The target is a putative pterin-4-alpha-carbinolamine dehydratase from Alphaproteobacteria.

Target sequence: MHKLKENELLALTQDCPRWKIDPDGKSIRADLSFADFKAAFAFMVAVAAEADRLDHHPEWFNVYNRVQIRLTTHDADAVTDRDQALARFIEQAALSSGVSPATSPA

Starting nanobody, numbered sequentially along the chain: QVQLQESGGGLVQPGGSLRLSCIASGRTFSLYAVGWFRQVPGKERTFVSGIELGRGSTYYVNSVKGRFTISRDRAKNTVYLQMNSLKPEDTAVYYCAAIGRRYAEAYWGQGTQVTVSS

Predicted complex (target, then binder):
Amino acid sequence: MHKLKENELLALTQDCPRWKIDPDGKSIRADLSFADFKAAFAFMVAVAAEADRLDHHPEWFNVYNRVQIRLTTHDADAVTDRDQALARFIEQAALSSGVSPATSPA
Amino acid sequence: QVQLQESGGGLVQPGGSLRLSCIASGRTFSLYAVGWFRQVPGKERTFVSGIELGRGSTYYVNSVKGRFTISRDRAKNTVYLQMNSLKPEDTAVYYCAAIGRRYAEAYWGQGTQVTVSS
């Protein structure tokens, strides 16, 4: 388990622009919109399966077509390479479910 | 942990009806929504219907609208799928799935066979 340095966090958010670094630098968040509940549900099922495989479960919140996700590693009190791996998976799973385009770059 | 158990499948004539049940046990307060999926051999599971457990909002794929009704009984921790006007194309194994309210968790039942044939 490796805590991501600032440059690694920035690189992650450049590679996966839907992910934003929280102000304290200890977590990352994504706010995803899908066409409808069906697409959001399918996406969440896919993410849950990968979370089980990695034994690393992000926090999420869903209302209808929107899924908000928070990634952090509690034991490290930081974003780690485990969060990075899951963030990359989530980006691809979201694209597969037809996620709305990322918001404007910061 | 949450466990899901489907029941109510069977053989029925075209135009007939079946009612599927999905009973949840364990930490059911941790669940946000339940969905029904179906799978034909050699194909992926596809979404049929879903319900948000809090607000009770319901969702359907277009091919089942007007024929299928999803509902819940909070006291029994059970979600139902009432399937009316069944067609041969509805033949599949039906699975219920539940997703967690706070954490990226999903649970599946074992499936129940629905066969619609003349």

All structures and binding effects here are model predictions, so experiments might show something different.

The first trial was Tyr59→Arg in the binder's CDR2, where the tyrosine lay against target Phe37 and Tyr64. Predicted binding was much weaker, and the variant could not be placed reliably on the target. A flexible, charged side chain was probably a poor substitute for a ring beside these aromatic residues. The starting design was kept.

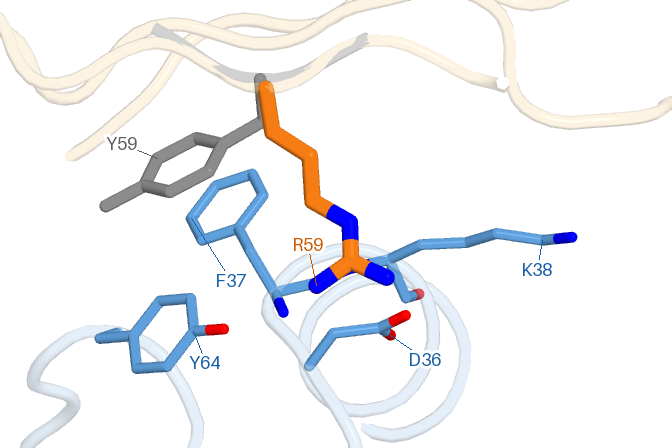
Tyr59→Arg near target Phe37, Lys38 and Tyr64, with the old side chain in gray, the new one in orange and target residues in blue. The close-ups each come from a single predicted structure, whose polar contacts are dashed; only those that persist from model to model count as bonds in the text.

Trial 2 made Glu52→Leu, also in CDR2, at a residue that rested on target Phe37. Computed binding stayed about level. Leucine kept that contact, and binder Ile99 picked up one with target Trp60. The nonpolar part of glutamate may already have covered the ring adequately, leaving little for leucine to add. Glu52 stayed.

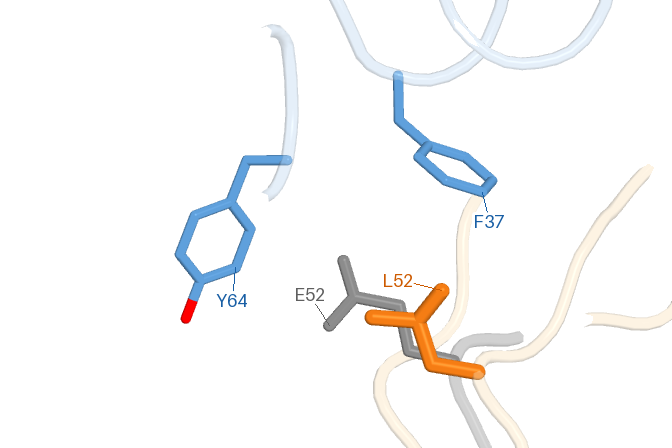
Glu52→Leu beside target Phe37 and Tyr64.

In trial 3, Arg101→Met changed a CDR3 residue that only grazed target Trp60 and Phe61. The modelled interaction got stronger, and this became the best design so far. Methionine was just as loosely associated with those residues, so the contacts did not explain the gain. A flexible, uncharged chain may simply have suited the edge of this aromatic patch.

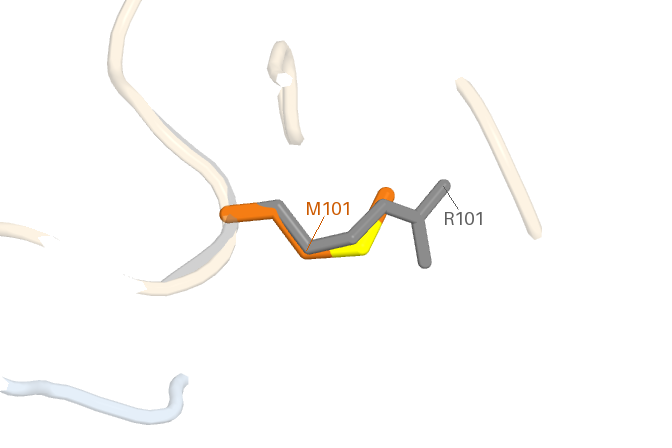
Arg101→Met, with no target residue close enough to be drawn.

Trial 4 added Glu105→Gln to the Met101 design. This CDR3 glutamate had been in marginal contact with target Ala48, His57 and Trp60. Predicted affinity was essentially unchanged, and the replacement was not kept. Glutamine made the same faint contacts, which suggested that the negative charge by itself mattered little.

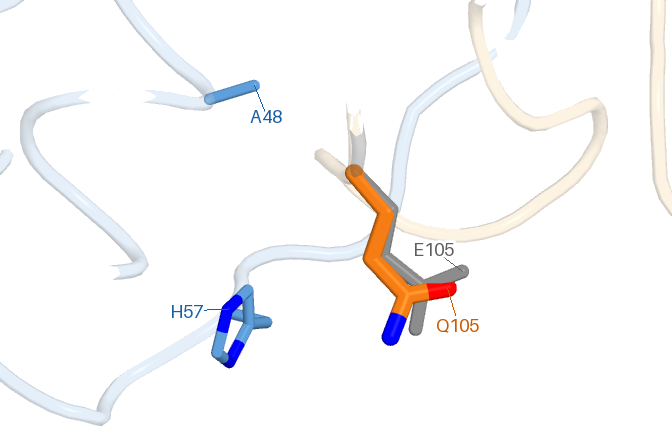
Glu105→Gln near target Ala48 and His57.

Arg55→Asn + Tyr103→Asn came in trial 5. Arg55 in CDR2 brushed target Val63 and Tyr64, while Tyr103 in CDR3 leaned on target Glu59 and hydrogen-bonded through its backbone to Trp60. The pair was predicted to destabilize the complex severely, leaving no dependable binding geometry. Losing the ring at 103 was a plausible cause, since that residue was more engaged, but neither replacement was tested alone.

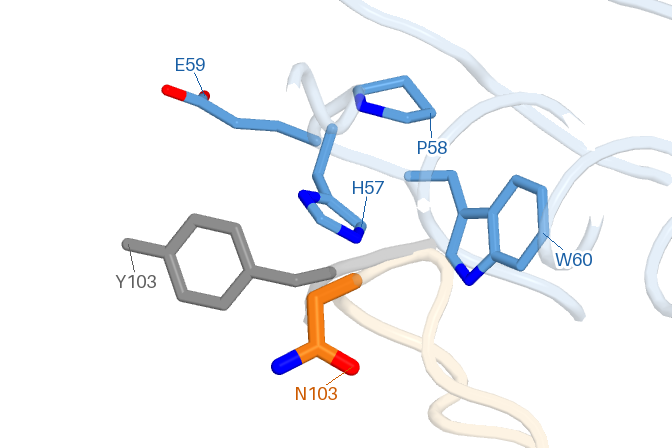
Tyr103→Asn beside target His57, Pro58, Glu59 and Trp60.

Trial 6 was Gly35→Ser, at the end of CDR1, where the glycine made only slight contact with target Phe41. Computed binding went down sharply, and no credible pose emerged. Glycine has no side chain, and its value here may have been the room it left for the target's ring and the binder residues around it. Even serine appeared to be too much.

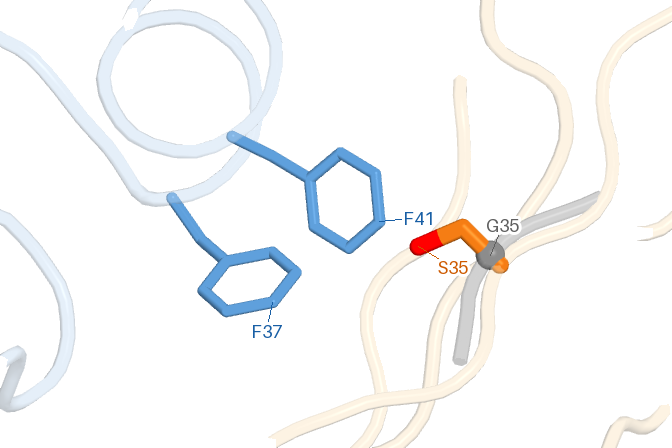
Gly35→Ser near target Phe37 and Phe41.

Trial 7 combined Tyr59→Thr + Ala106→Gly. Binder Tyr59 sat against target Phe37 and Tyr64, and Ala106 in CDR3 skimmed target Ala48 and Asp52. Predicted affinity was far lower, with the binder's position left uncertain. Threonine offers much less surface than an aromatic ring, which fitted the result with arginine at 59, although a glycine could also have loosened CDR3.

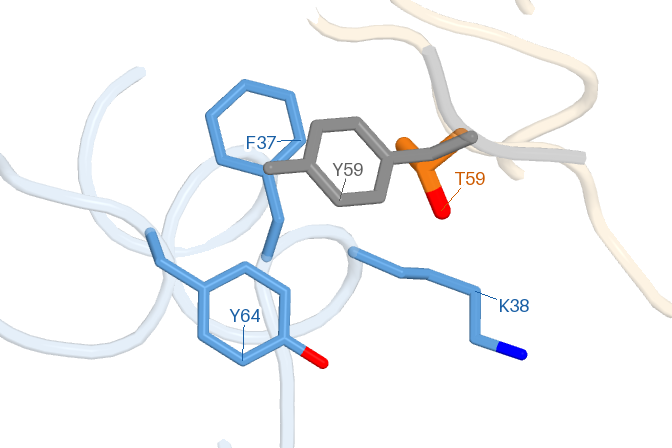
Tyr59→Thr near target Phe37, Lys38 and Tyr64.

Trial 8 introduced Ile99→Phe + Arg102→Thr, both in CDR3. Ile99 nestled against Phe41 and Met44 on the target helix, and Arg102 formed a backbone-to-backbone hydrogen bond with target Trp60. The modelled interaction got much weaker, and no arrangement of the complex was convincing. Phenylalanine may have been too large for the isoleucine's space, or threonine may have shifted the loop backbone; the two effects could not be separated.

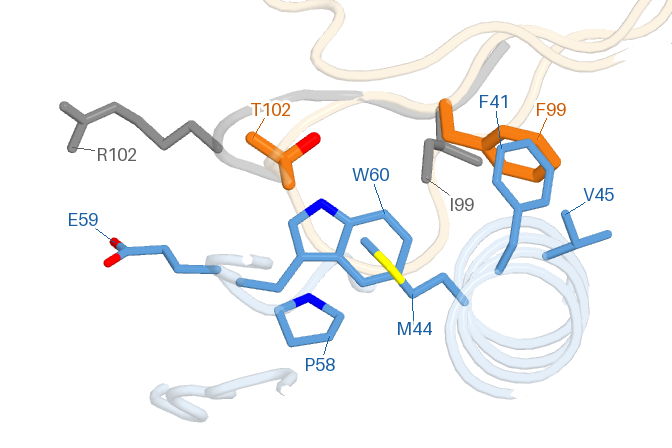
Ile99→Phe + Arg102→Thr with target Phe41, Met44, Val45, Pro58, Glu59 and Trp60.

Trial 9 returned to binder position 101 with Met101→Tyr. The methionine had lain at the fringe of target Trp60 and Phe61. Predicted binding was much weaker, so Met101 remained. Tyrosine showed the same glancing contacts, which gave no explanation for the loss. A bulky, rigid ring may have disturbed the loop in a way that the flexible arginine and methionine did not.

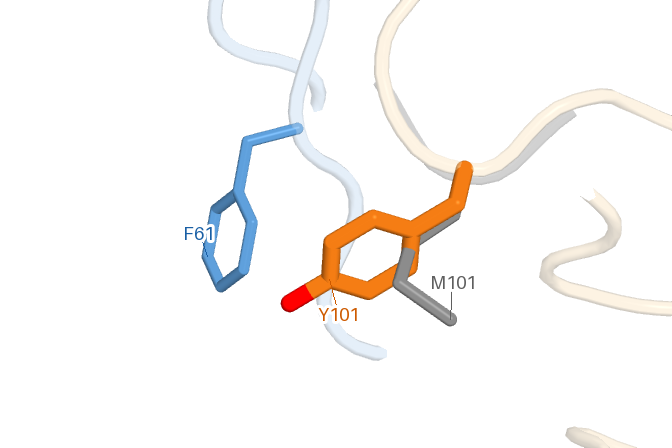
Met101→Tyr near target Phe61.

In trial 10 the replacements were Gly54→Arg + Glu105→Tyr. Gly54 in CDR2 had no persistent contact with the target, and Glu105 only just reached target Ala48, His57 and Trp60. Computed binding went up, and both were carried forward with Met101. Arg54 still made no lasting contact, whereas Tyr105 settled against target His57. A ring against the histidine was a plausible source of the gain, particularly as glutamine had changed little, but the credit belonged to the pair.

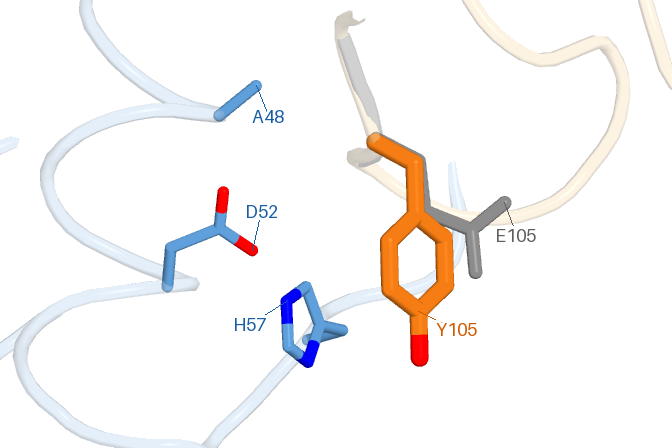
Glu105→Tyr near target Ala48, Asp52 and His57.

Trial 11 made Tyr32→Asn in CDR1. The tyrosine lay against target Asn62 and hydrogen-bonded to both its side chain and its backbone. The replacement was predicted to stabilize the complex greatly, giving a new best design so far. Asn32 kept only the hydrogen bonding to the Asn62 side chain. Elsewhere, binder Arg55 came to rest on target Val63, and binder Ala33 recovered a contact with target Phe37 seen in the starting design. The smaller residue probably let CDR1 and CDR2 sit closer to the target while still giving Asn62 a polar partner.

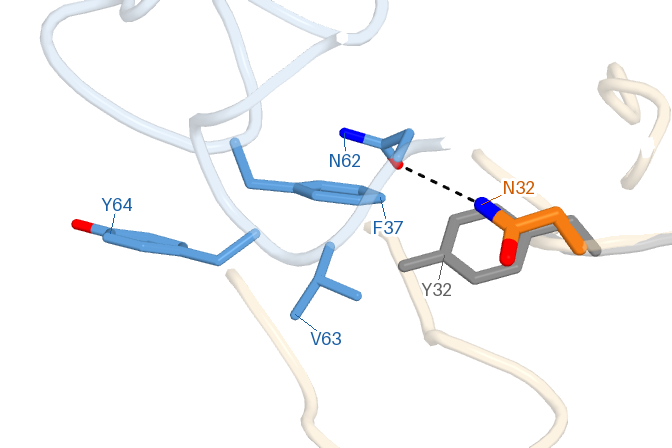
Tyr32→Asn among target Phe37, Asn62, Val63 and Tyr64.

Trial 12, built on the Asn32 design, was Ile99→Asp, at the binder residue that met target Phe41 and Met44. Predicted affinity was far lower, and the binder no longer had a well-defined pose. Burying a carboxylate against nonpolar side chains costs it its water without supplying a partner, and that, with the lost hydrophobic contact, was the likely reason.

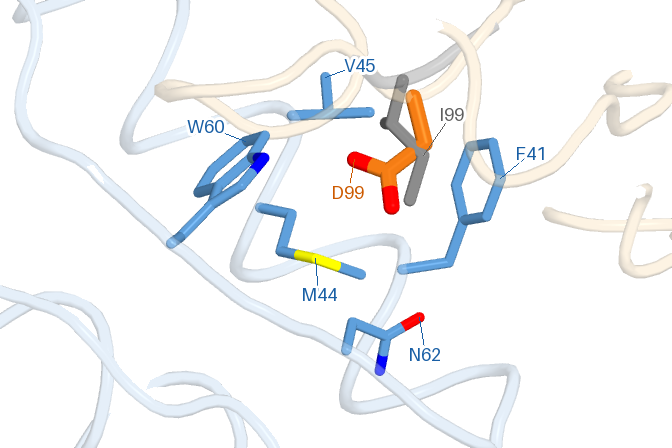
Ile99→Asp near target Phe41, Met44, Val45 and Trp60.

Tyr105→Phe followed in trial 13. In the best design so far, binder Tyr105 both rested on target His57 and hydrogen-bonded to it. The modelled interaction was about as strong as before, and tyrosine was retained. Phenylalanine kept the ring contact without the hydrogen bond, suggesting that the ring mattered more than the hydroxyl.

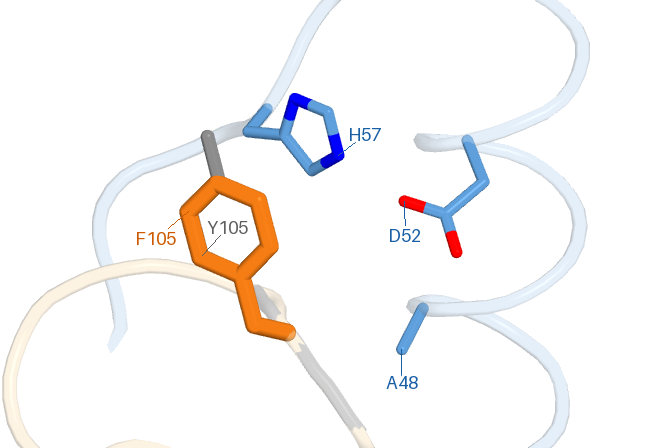
Tyr105→Phe near target Ala48, Asp52 and His57.

Trial 14 paired Tyr59→Trp + Ala104→Tyr. Binder Tyr59 contacted target Phe37 and Tyr64. Ala104 in CDR3 was tucked against target Pro58 and Trp60, with a hydrogen bond between its backbone and that of Pro58. Computed binding fell steeply, and no trustworthy pose was found. Both replacements added bulk at close contacts, so either might have crowded the interface.

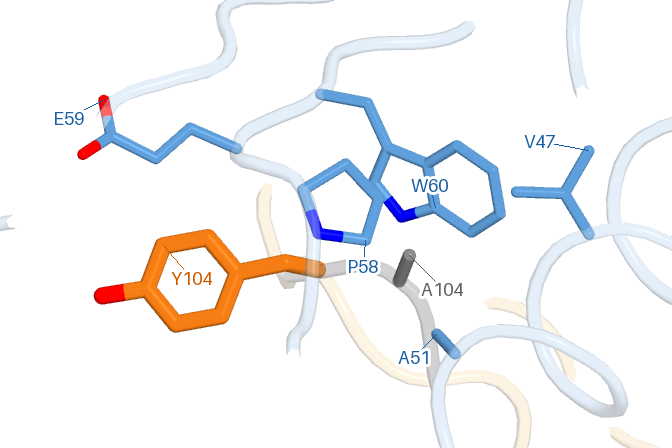
Ala104→Tyr among target Val47, Ala51, Pro58, Glu59 and Trp60.

Trial 15 took Ala104→Tyr alone, changing only the alanine next to target Pro58 and Trp60. It was predicted to destabilize the complex heavily, again without a reliable placement. A space suited to a methyl group probably could not take a ring while the backbone hydrogen bond stayed intact. This replacement was enough to account for the previous result, so the effect of tryptophan at binder position 59 remained unknown.

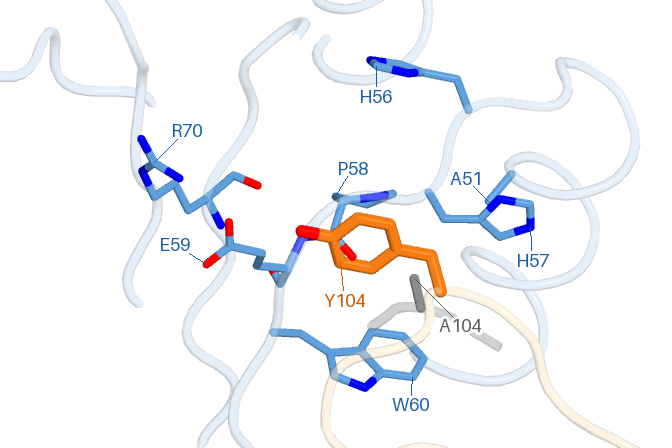
Ala104→Tyr near target His57, Pro58, Glu59 and Trp60.

Trial 16 made Gly35→Asn at the binder glycine that lightly met target Phe41. Predicted binding was much weaker, and the complex could not be modelled with confidence. As with serine, the likely problem was a side chain intruding on a tight space, and a polar amide would also have been a poor neighbor for the phenyl ring.

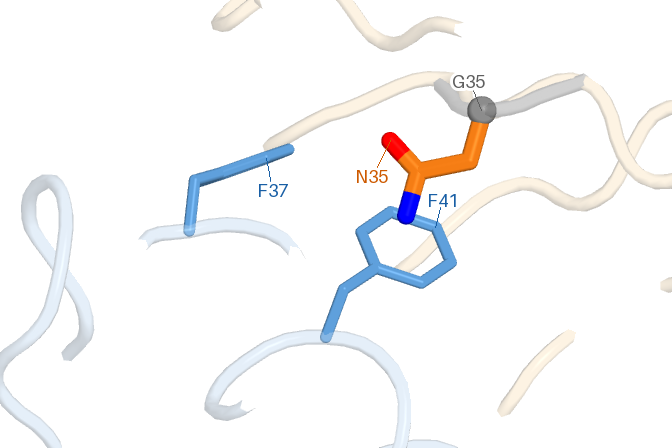
Gly35→Asn near target Phe37 and Phe41.

Trial 17 changed CDR2 with Ile51→Gly + Tyr59→Lys. Ile51 made no regular contact with the target, while Tyr59 lay on target Phe37 and Tyr64. The modelled interaction weakened greatly, with no clear docking position. Lysine, like arginine, put a positive charge in place of the ring. Removing the isoleucine could also have undermined the binder's own fold, so the blame could not be assigned.

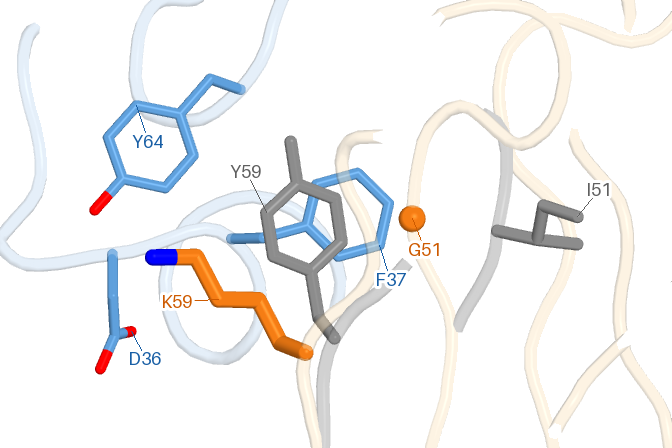
Ile51→Gly + Tyr59→Lys with target Asp36, Phe37 and Tyr64.

In trial 18, Gly50→Ser + Tyr105→Arg replaced a CDR2 glycine that grazed target Phe37 and the tyrosine that lay against and hydrogen-bonded to target His57. Predicted affinity was much lower. Yet Ser50 now pressed on target Phe37, and Arg105 kept both kinds of contact with His57 while adding a salt bridge to target Asp52. Meanwhile, binder Phe47 lost its contact with target Phe37, and binder Ala97 lost its contact with target Phe41. Serine may have wedged the hydrophobic surfaces apart, though arginine was not tested alone. The new salt bridge evidently did not compensate.

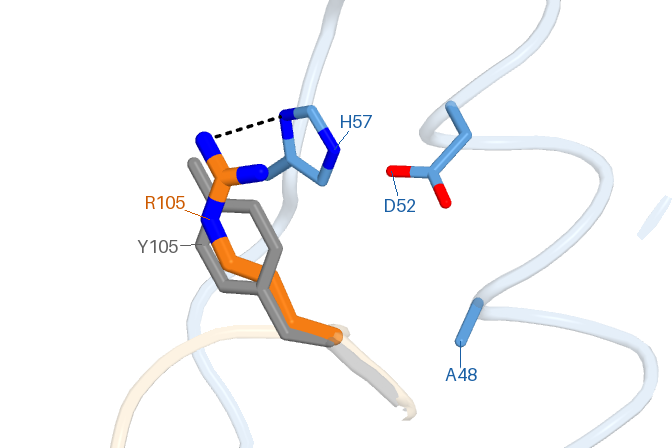
Tyr105→Arg near target Ala48, Asp52 and His57.

Trial 19 was Gly35→Tyr, again at the binder position on the edge of target Phe41. Computed binding went down by a large margin, and no pose was dependable. An aromatic ring might seem a natural partner for phenylalanine, but serine, asparagine and tyrosine all fared similarly here, which pointed to a lack of room more than to polarity.

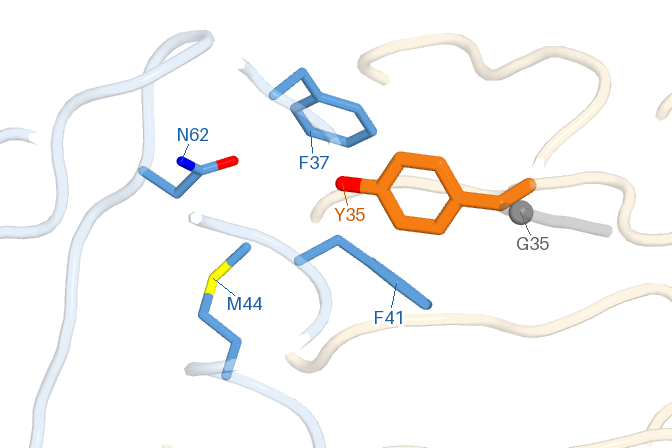
Gly35→Tyr among target Phe37, Phe41, Met44 and Asn62.

The best design overall was the one from trial 11, carrying Tyr32→Asn + Gly54→Arg + Arg101→Met + Glu105→Tyr. Its predicted binding was much stronger than that of the starting design, and its interface was modelled with confidence.

Final sequence: QVQLQESGGGLVQPGGSLRLSCIASGRTFSLNAVGWFRQVPGKERTFVSGIELRRGSTYYVNSVKGRFTISRDRAKNTVYLQMNSLKPEDTAVYYCAAIGMRYAYAYWGQGTQVTVSS

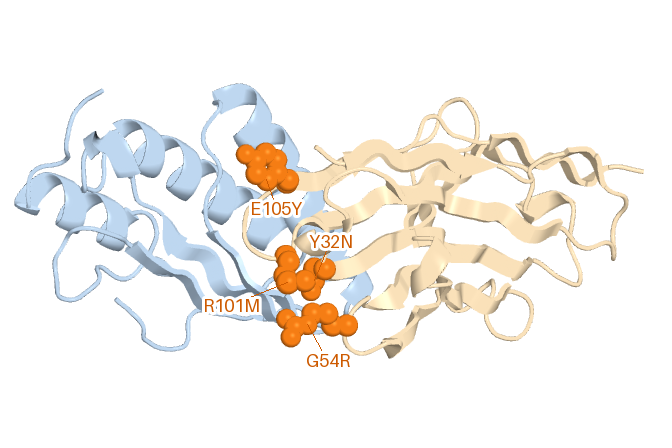
The whole final complex, with the target in pale blue, the binder in pale orange and the side chains that differ from the start as orange spheres.

The predictions favored a binder that closely covered the target's hydrophobic helix face at Phe37, Phe41, Met44 and Val45. On the binder, that meant Tyr59 against target Phe37 and Tyr64, a nonpolar residue such as Ile99 against target Phe41 and Met44, and glycine at 35 to leave room. Binder Ala33, Ala97 and the framework residues Phe37, Phe47 and Trp108 completed this surface, though they were never varied.

Along target Pro58 to Trp60, the favored design used backbone hydrogen bonds from binder Gly100, Arg102, Tyr103 and Ala104, with a small side chain at 104. Tyrosine and phenylalanine served about equally at binder position 105 beside target His57. Methionine was preferred to arginine or tyrosine at 101, and a compact polar asparagine at 32 suited target Asn62 far better than tyrosine did.

The predictions argued against adding a side chain at binder position 35, putting a bulky ring at 101 or 104, or placing a charge at 59 or 99. They also cautioned against accepting new contacts, even a salt bridge, at the cost of the close fit around target Phe37 and Phe41.